# Designing a nanobody against fumarate reductase

The target was fumarate reductase, the enzyme that converts fumarate to succinate, though the sequence used here may cover just one domain. The site lay mostly on beta strands, with a few loop residues, and was rich in charged and polar side chains.

Target sequence: MLRTTSEFTSERSPCGKVSDGRRHREDDDEGLVIDDLTFACGCRRTRHAFHDGSVRNRTIRHDGKVLTDEHSGDHEA

The binder was a nanobody of 118 residues, which initially could not be placed on the target with confidence.

Starting sequence: QVKLEESGGGLVQAGGSLRLSCAASGSTSRIYEMGWFRQAPGKEREFVADIQLGDGNTYYADSVKGRFTIYRDNYKNTVYLQMNSLKPEDTAVYYCNAYVLRLMRQYWGQGTQVTVSS

A model of the two together, with the target as the first chain:
């Protein structure tokens, strides 16, 4: 399992503002990949690739509203 | 489902200290990180601090580094924000946040008011 956390600057957040933030990434080398951005404004952008090859992408505004939630392939059982 | 309950807000003089608490209940074993955001009147909500519960890594906004400390207790479902050297600019409603990474869900408390008088 590879797990990293890093900081980023000046990326456009789900609410439209340019914001700094943090990135968390996990990769188990077996098909699970998590790539999660947490913006300073409280917004999040997350991509999960699952072992079955499906991918889920979600963006969440800082007030908790889910702006997009897209899942290709099979859902989690 | 995660429920968050903040406490510890109040009125304090500039230069003073205050400790906020956030207790999580419900399905708490999957919480990846907990933290604090704040919103002053007429301003947007901004990040203050968080802690990753698995490895204990902490992160702070530049405006609070060296003055605020986030930590968790032995019970793991409660985080604290120790706020020292408070300034009038720290006046805001402080919101607790919990994030469950695997579910891509975040949870917010109802907020606690912190007022720093000069």
């Amino acid at each position: 399992m590879l797990r990293t956390t890093s900081e980023f600057t000046s990326e456009r957040s789900p609410c439209g503002k340019v914001s700094d933030g943090r990135r968390h990434r996990e990769d188990d080398d077996e098909g699970l990949v998590i790539d999660d951005l947490t913006f300073a404004c409280g917004c999040r952008r997350t991509r999960h690739a699952f072992h079955d090859g499906s991918v889920r992408n979600r963006t969440i505004r800082h007030d908790g509203k889910v702006l997009t939630d897209e899942h290709s392939g099979d859902h989690e059982a | 489902q995660v429920k968050l309950e903040e406490s510890g807000g109040g009125l304090v003089q500039a230069g003073g200290s205050l400790r906020l608490s956030c207790a999580a209940s419900g399905s708490t074993s999957r919480i990846y990180e907990m933290g604090w955001f704040r919103q002053a009147p007429g301003k947007e909500r901004e990040f203050v601090a968080d802690i990753q519960l698995g490895d204990g890594n902490t992160y702070y906004a530049d405006s609070v580094k060296g003055r605020f400390t986030i930590y968790r207790d032995n019970y793991k479902n409660t985080v604290y924000l120790q706020m020292n050297s408070l300034k009038p600019e720290d006046t805001a409603v402080y919101y607790c946040n919990a994030y469950v990474l695997r579910l891509m869900r975040q949870y917010w408390g109802q907020g606690t008011q912190v007022t720093v008088s000069s």

All structures and outcomes here came from computation, with effects judged by interface scores and not tested at the bench. Each design was made from the best one so far, called the template, and compared with it. Numbering runs sequentially along each chain and follows no antibody scheme.

## The CDR3 and CDR1 loops

N97L, at the base of the nanobody's CDR3, was inferior to the starting sequence by the score. It exchanged a polar amide for a hydrophobic side chain, but neither version had a reliable pose, so contacts could not explain the difference. The template kept Asn97.

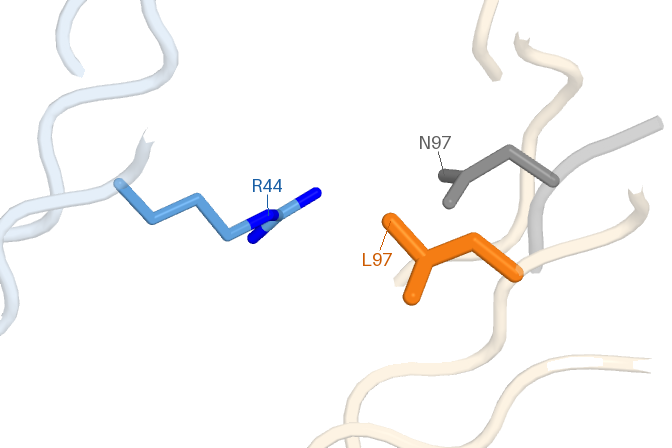
N97L beside target Arg44, with the old side chain in gray, the new one in orange and target residues in blue. These views use one predicted model apiece and draw its polar contacts as dashes; some don't hold up in repeat predictions, and the text doesn't count them.

Y99H+L101I+R102T, all in CDR3, gave a poorer predicted binder and was dropped. It shrank an aromatic ring, moved the branch of an aliphatic side chain and removed a positive charge. The binding mode remained uncertain, and no single change could be blamed.

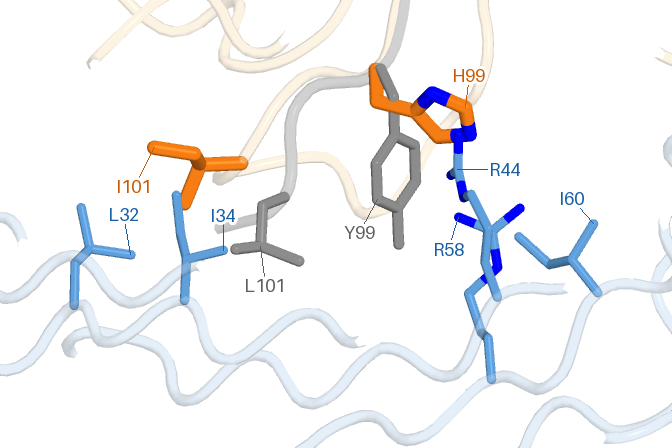
Y99H and L101I with target Leu32, Ile34, Arg44, Arg58 and Ile60, the old binder laid onto the new pose.

With E33D in CDR1, predicted affinity rose. The model now settled on a pose, in which the nanobody's Asp33 formed a salt bridge with target Arg44. Aspartate carries the same charge as glutamate on a shorter arm, which may have suited the distance to that arginine. This design became the template.

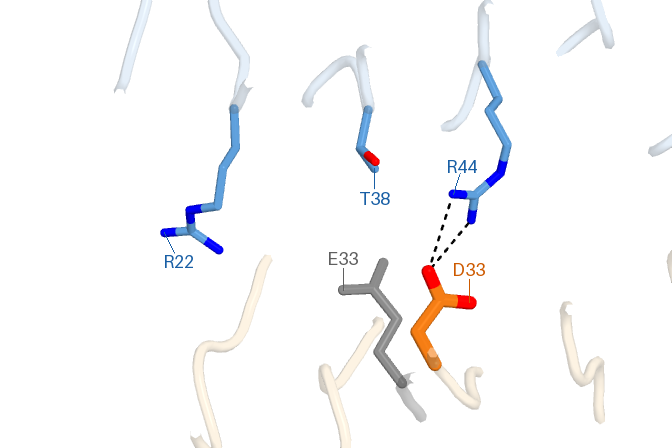
E33D with target Arg22, Thr38 and Arg44.

Q52L+Y99F made predicted binding much weaker. In the template, Gln52 in CDR2 had only grazed target Arg22, while Tyr99 lay against target Arg44 and donated or accepted a hydrogen bond at Thr46. Both replacements removed polar groups, and the pose became unreliable. Their separate effects were unknown, and the pair was discarded.

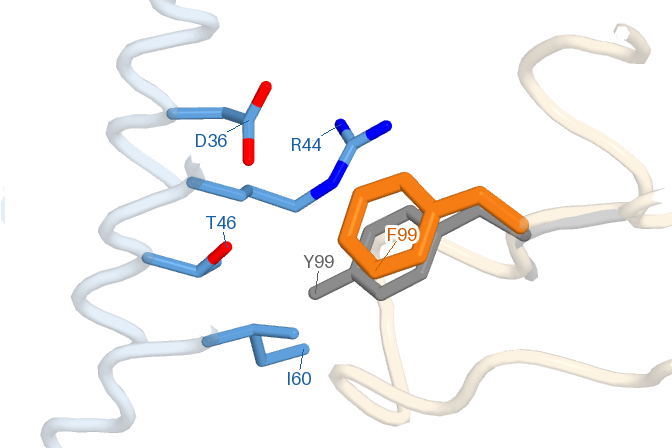
Y99F with target Asp36, Arg44, Thr46 and Ile60, the variant laid onto the earlier pose.

Y99E alone was also far inferior by the score. A carboxylate might seem a natural partner for target Arg44, yet the model could no longer place the nanobody. Glutamate probably could not replace the broad ring that had rested on the arginine, and Tyr99 stayed.

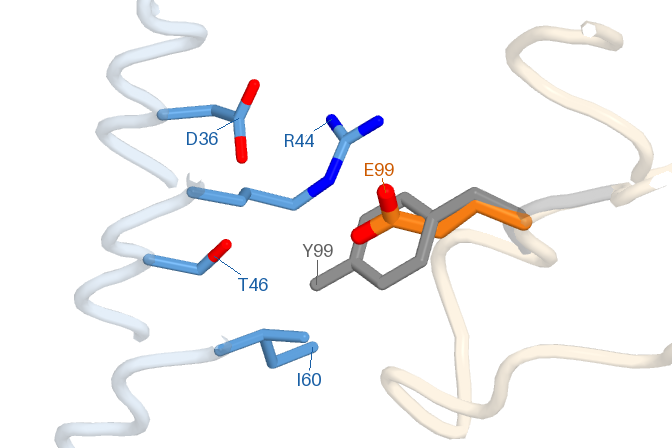
Y99E with target Asp36, Arg44, Thr46 and Ile60, the variant laid onto the earlier pose.

## CDR2 and the edges of the site

D33I+Q52L+G54S produced a better predicted binder and became the template. Ile33 gave up the salt bridge and made only light contact with target Arg22, Asp36, Thr38 and Arg44. Leu52 nestled against target Arg22 and His24, where glutamine had hardly reached, and Ser54 brushed Arg3, where glycine had made no steady contact. Elsewhere, the nanobody's Tyr32 came to rest on target Asp36, while its Gln106 lost a hydrogen bond to the Gly64 backbone.

Leucine plausibly suited this spot because arginine's hydrocarbon stem and histidine's ring both offer surface to cover. No change could be credited alone, but the salt bridge at position 33 was evidently dispensable in this combination.

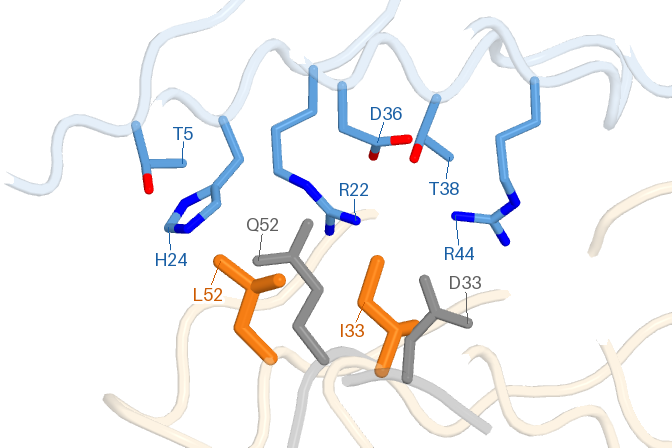
Q52L and D33I with target Thr5, Arg22, His24, Asp36, Thr38 and Arg44.

Predicted affinity fell with Q106E, near the end of CDR3. Gln106 had lain against target Ile60, whereas glutamate scarcely met it, perhaps because a charged group is costly to hold beside a hydrophobic one. An unfavorable approach between the nanobody's Asp62 and target Asp20 disappeared, but the template still came out ahead and was kept.

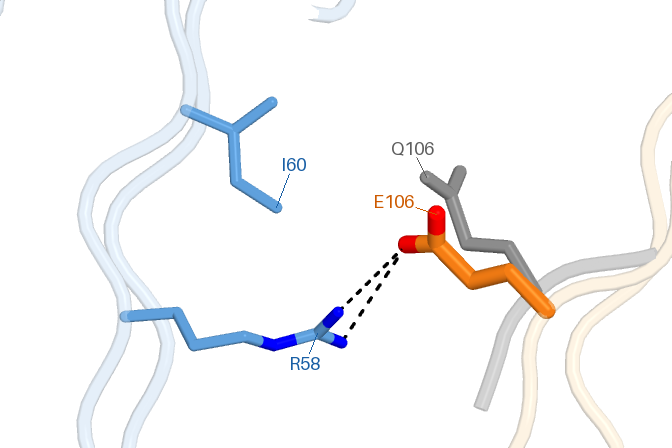
Q106E with target Arg58 and Ile60, the old binder laid onto the new pose.

Y59R in CDR2 left predicted binding about the same. Tyr59 had covered target Glu7, Gly21, Arg22 and Ala40 and hydrogen-bonded to the Gly21 backbone. Arginine instead leaned on Arg22 and Thr38 and bonded to the Phe39 backbone, bringing its positive charge close to that of Arg22. The nanobody's Arg45 also reached target Asp63, and Asp62 no longer crowded target Asp20. Gains and losses seemed to cancel, and the template retained Tyr59.

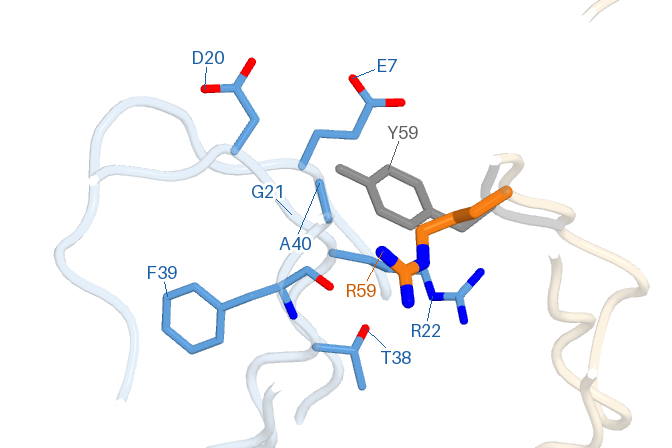
Y59R with target Glu7, Asp20, Gly21, Arg22, Thr38, Phe39 and Ala40.

## The central strands

Y99R yielded a much poorer predicted binder and was set aside. In this template, Tyr99 touched both target Arg44 and Ile60 and hydrogen-bonded to Thr46. With arginine, no dependable pose remained. Repulsion from Arg44 may have contributed, but since glutamate had also fared badly, loss of the aromatic ring was the simpler explanation.

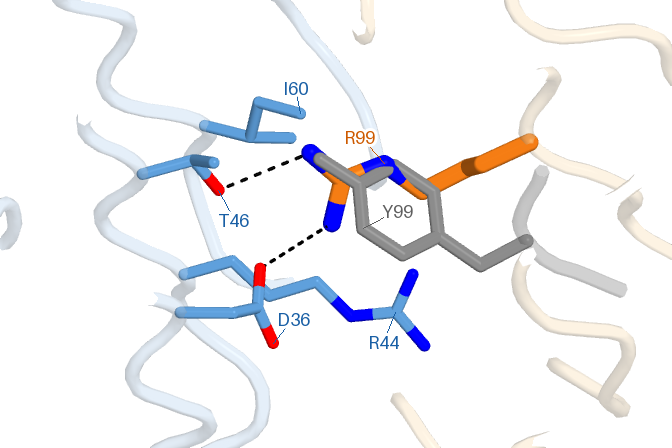
Y99R with target Asp36, Arg44, Thr46 and Ile60.

Y32S+Y99F was far superior by the score and became the template. In CDR1, Ser32 made no steady contact, abandoning tyrosine's hold on target His24 and Asp36. Phe99 still rested on Arg44 and Ile60 but could not hydrogen-bond to Thr46.

Both changed residues lost contacts, and the gains appeared elsewhere. The nanobody's Ser54 settled onto target Arg3, and its Arg102 made a backbone hydrogen bond with target His48. Gln106 left Ile60 and recovered its bond to the Gly64 backbone, while the repulsion between Asp62 and target Asp20 eased. Removing bulk may have let the nanobody seat itself better.

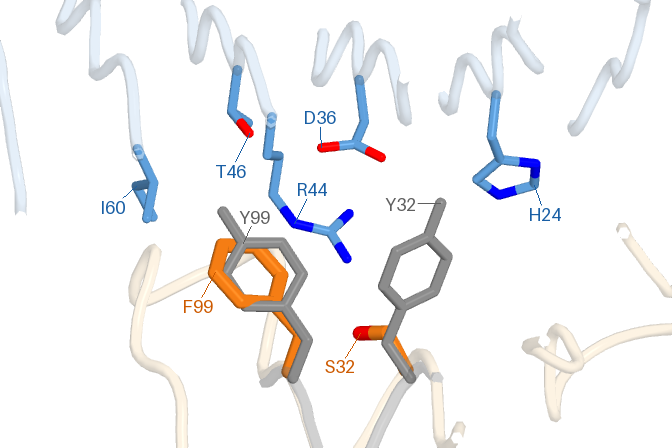
Y99F and Y32S with target His24, Asp36, Arg44, Thr46 and Ile60.

Predicted affinity fell sharply with D50A+Y59L+M104L, and none of these changes was kept. In CDR2, Asp50 had formed a salt bridge with target Arg22, and Tyr59 had covered the patch around Gly21. In CDR3, Met104 had stretched across target Thr46, Arg47, His48, Arg56 and Arg58, with a backbone hydrogen bond to Arg58. Removing a charge, a ring and a flexible chain together left the pose uncertain, so the loss could not be apportioned.

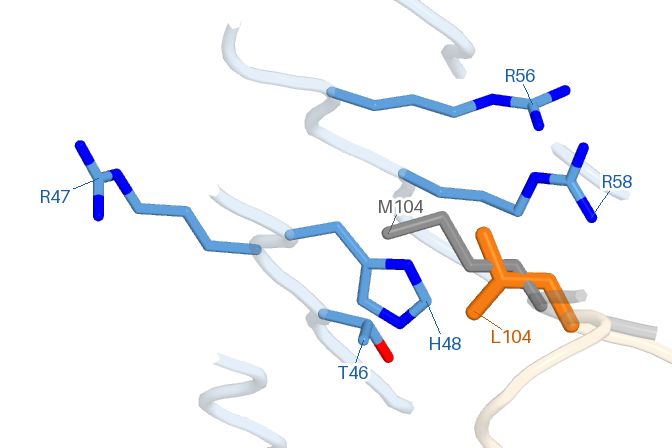
M104L with target Thr46, Arg47, His48, Arg56 and Arg58.

For F99T, predicted binding was much weaker. Phenylalanine had spanned target Arg44 and Ile60, and with threonine the model found no convincing placement. This small, branched side chain was presumably too short to do the same job, so the template was unchanged.

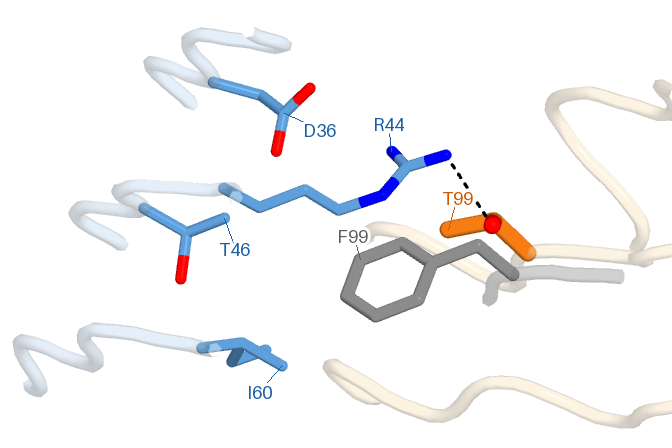
F99T with target Asp36, Arg44, Thr46 and Ile60.

F99Y strengthened predicted binding and was carried forward. The ring stayed on target Arg44 and Ile60, and the restored hydroxyl brought back the hydrogen bond to Thr46. Within CDR3, Leu101 took over the backbone bond to target His48 from Arg102, which now formed a salt bridge with target Asp28. Gln106 returned to Ile60.

This design also separated the earlier Y32S+Y99F pair. Since tyrosine outperformed phenylalanine with Ser32 in place, that large predicted gain could be attributed to Y32S.

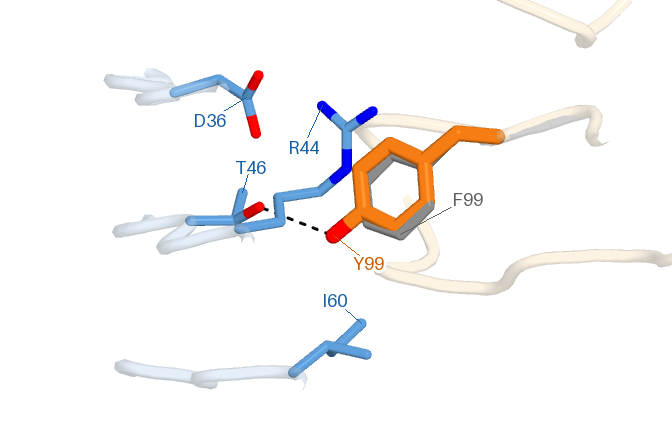
F99Y with target Asp36, Arg44, Thr46 and Ile60.

## The CDR3 tip and the Arg22 patch

R102H was inferior by the score, and Arg102 stayed. Shorter and mostly uncharged, histidine lost the salt bridge to target Asp28 and only skimmed Ile34 and His48. The nanobody's Tyr99 also lost contact with target Ile60, and Leu101 its bond to His48, suggesting that the salt bridge had helped position the loop.

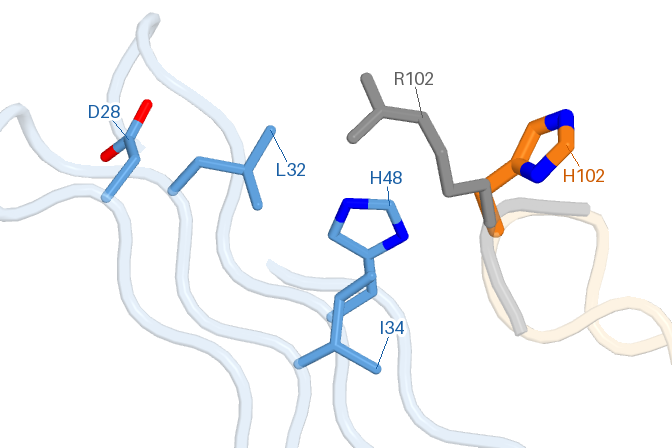
R102H with target Asp28, Leu32, Ile34 and His48.

D50F made a far poorer predicted binder and was dropped. Phenylalanine rested on target Thr38 but could not replace the salt bridge to Arg22. The nanobody's Leu52 also came away from Arg22, and Tyr59 and Gln106 lost their hydrogen bonds to the target backbone. Both the missing charge and the added bulk may have unsettled the interface.

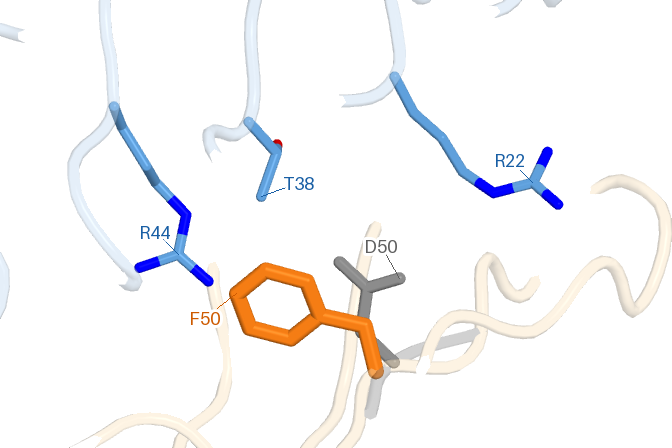
D50F with target Arg22, Thr38 and Arg44.

With Y99E+M104Q, predicted affinity dropped steeply, and the template stood. The pose became unreliable without Tyr99 on target Arg44 and Ile60 and Met104 on the surface around His48 and Arg58. Y99E had already been damaging alone, so this said little about glutamine at position 104.

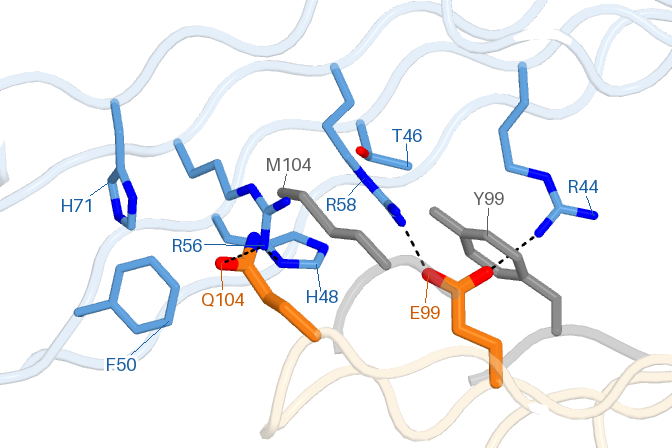
M104Q and Y99E with target Arg44, Thr46, His48, Phe50, Arg56, Arg58 and His71.

## What this target wants from a binder

The best design overall carried Y32S+E33I+Q52L+G54S. It had a confidently modelled interface and was a far better predicted binder than the starting nanobody.

Final sequence: QVKLEESGGGLVQAGGSLRLSCAASGSTSRISIMGWFRQAPGKEREFVADILLSDGNTYYADSVKGRFTIYRDNYKNTVYLQMNSLKPEDTAVYYCNAYVLRLMRQYWGQGTQVTVSS

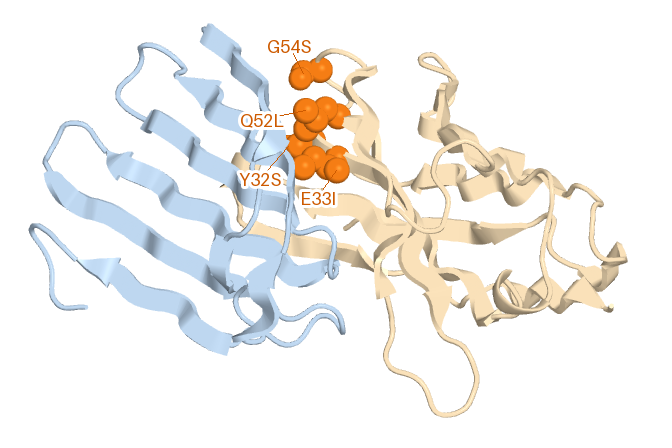
The final complex, with the target in pale blue, the binder in pale orange and side chains that differ from the start as orange spheres.

The predictions favored an aromatic ring at binder position 99, lying across target Arg44 and Ile60, preferably tyrosine for its hydrogen bond to Thr46. They also favored two charge pairs: the binder's Asp50 with target Arg22, and its Arg102 with target Asp28. Neutral glutamine suited position 106 beside target Ile60, and small serine was preferred to tyrosine at 32, despite making no steady contact.

Around target Arg22, the modelled interface used the binder's Leu52 and Tyr59, though arginine at 59 did about as well. Leu101 covered target Ile34 and Asp36, Met104 spread over the strands near His48, and framework Phe37, Glu44, Phe47 and Trp108 added support. Ile33, Leu52, Ser54, Leu101 and Met104 were never varied alone in this interface, so their preferences were less certain, and the binder's Asp62 still sat unfavorably near target Asp20.

The predictions argued against charged or small side chains at 99, a bulky hydrophobic one at 50, histidine at 102 and an acid at 106. Although this target was rich in arginine, the models favored acids only in particular places, with rings and hydrophobic side chains covering much of the rest.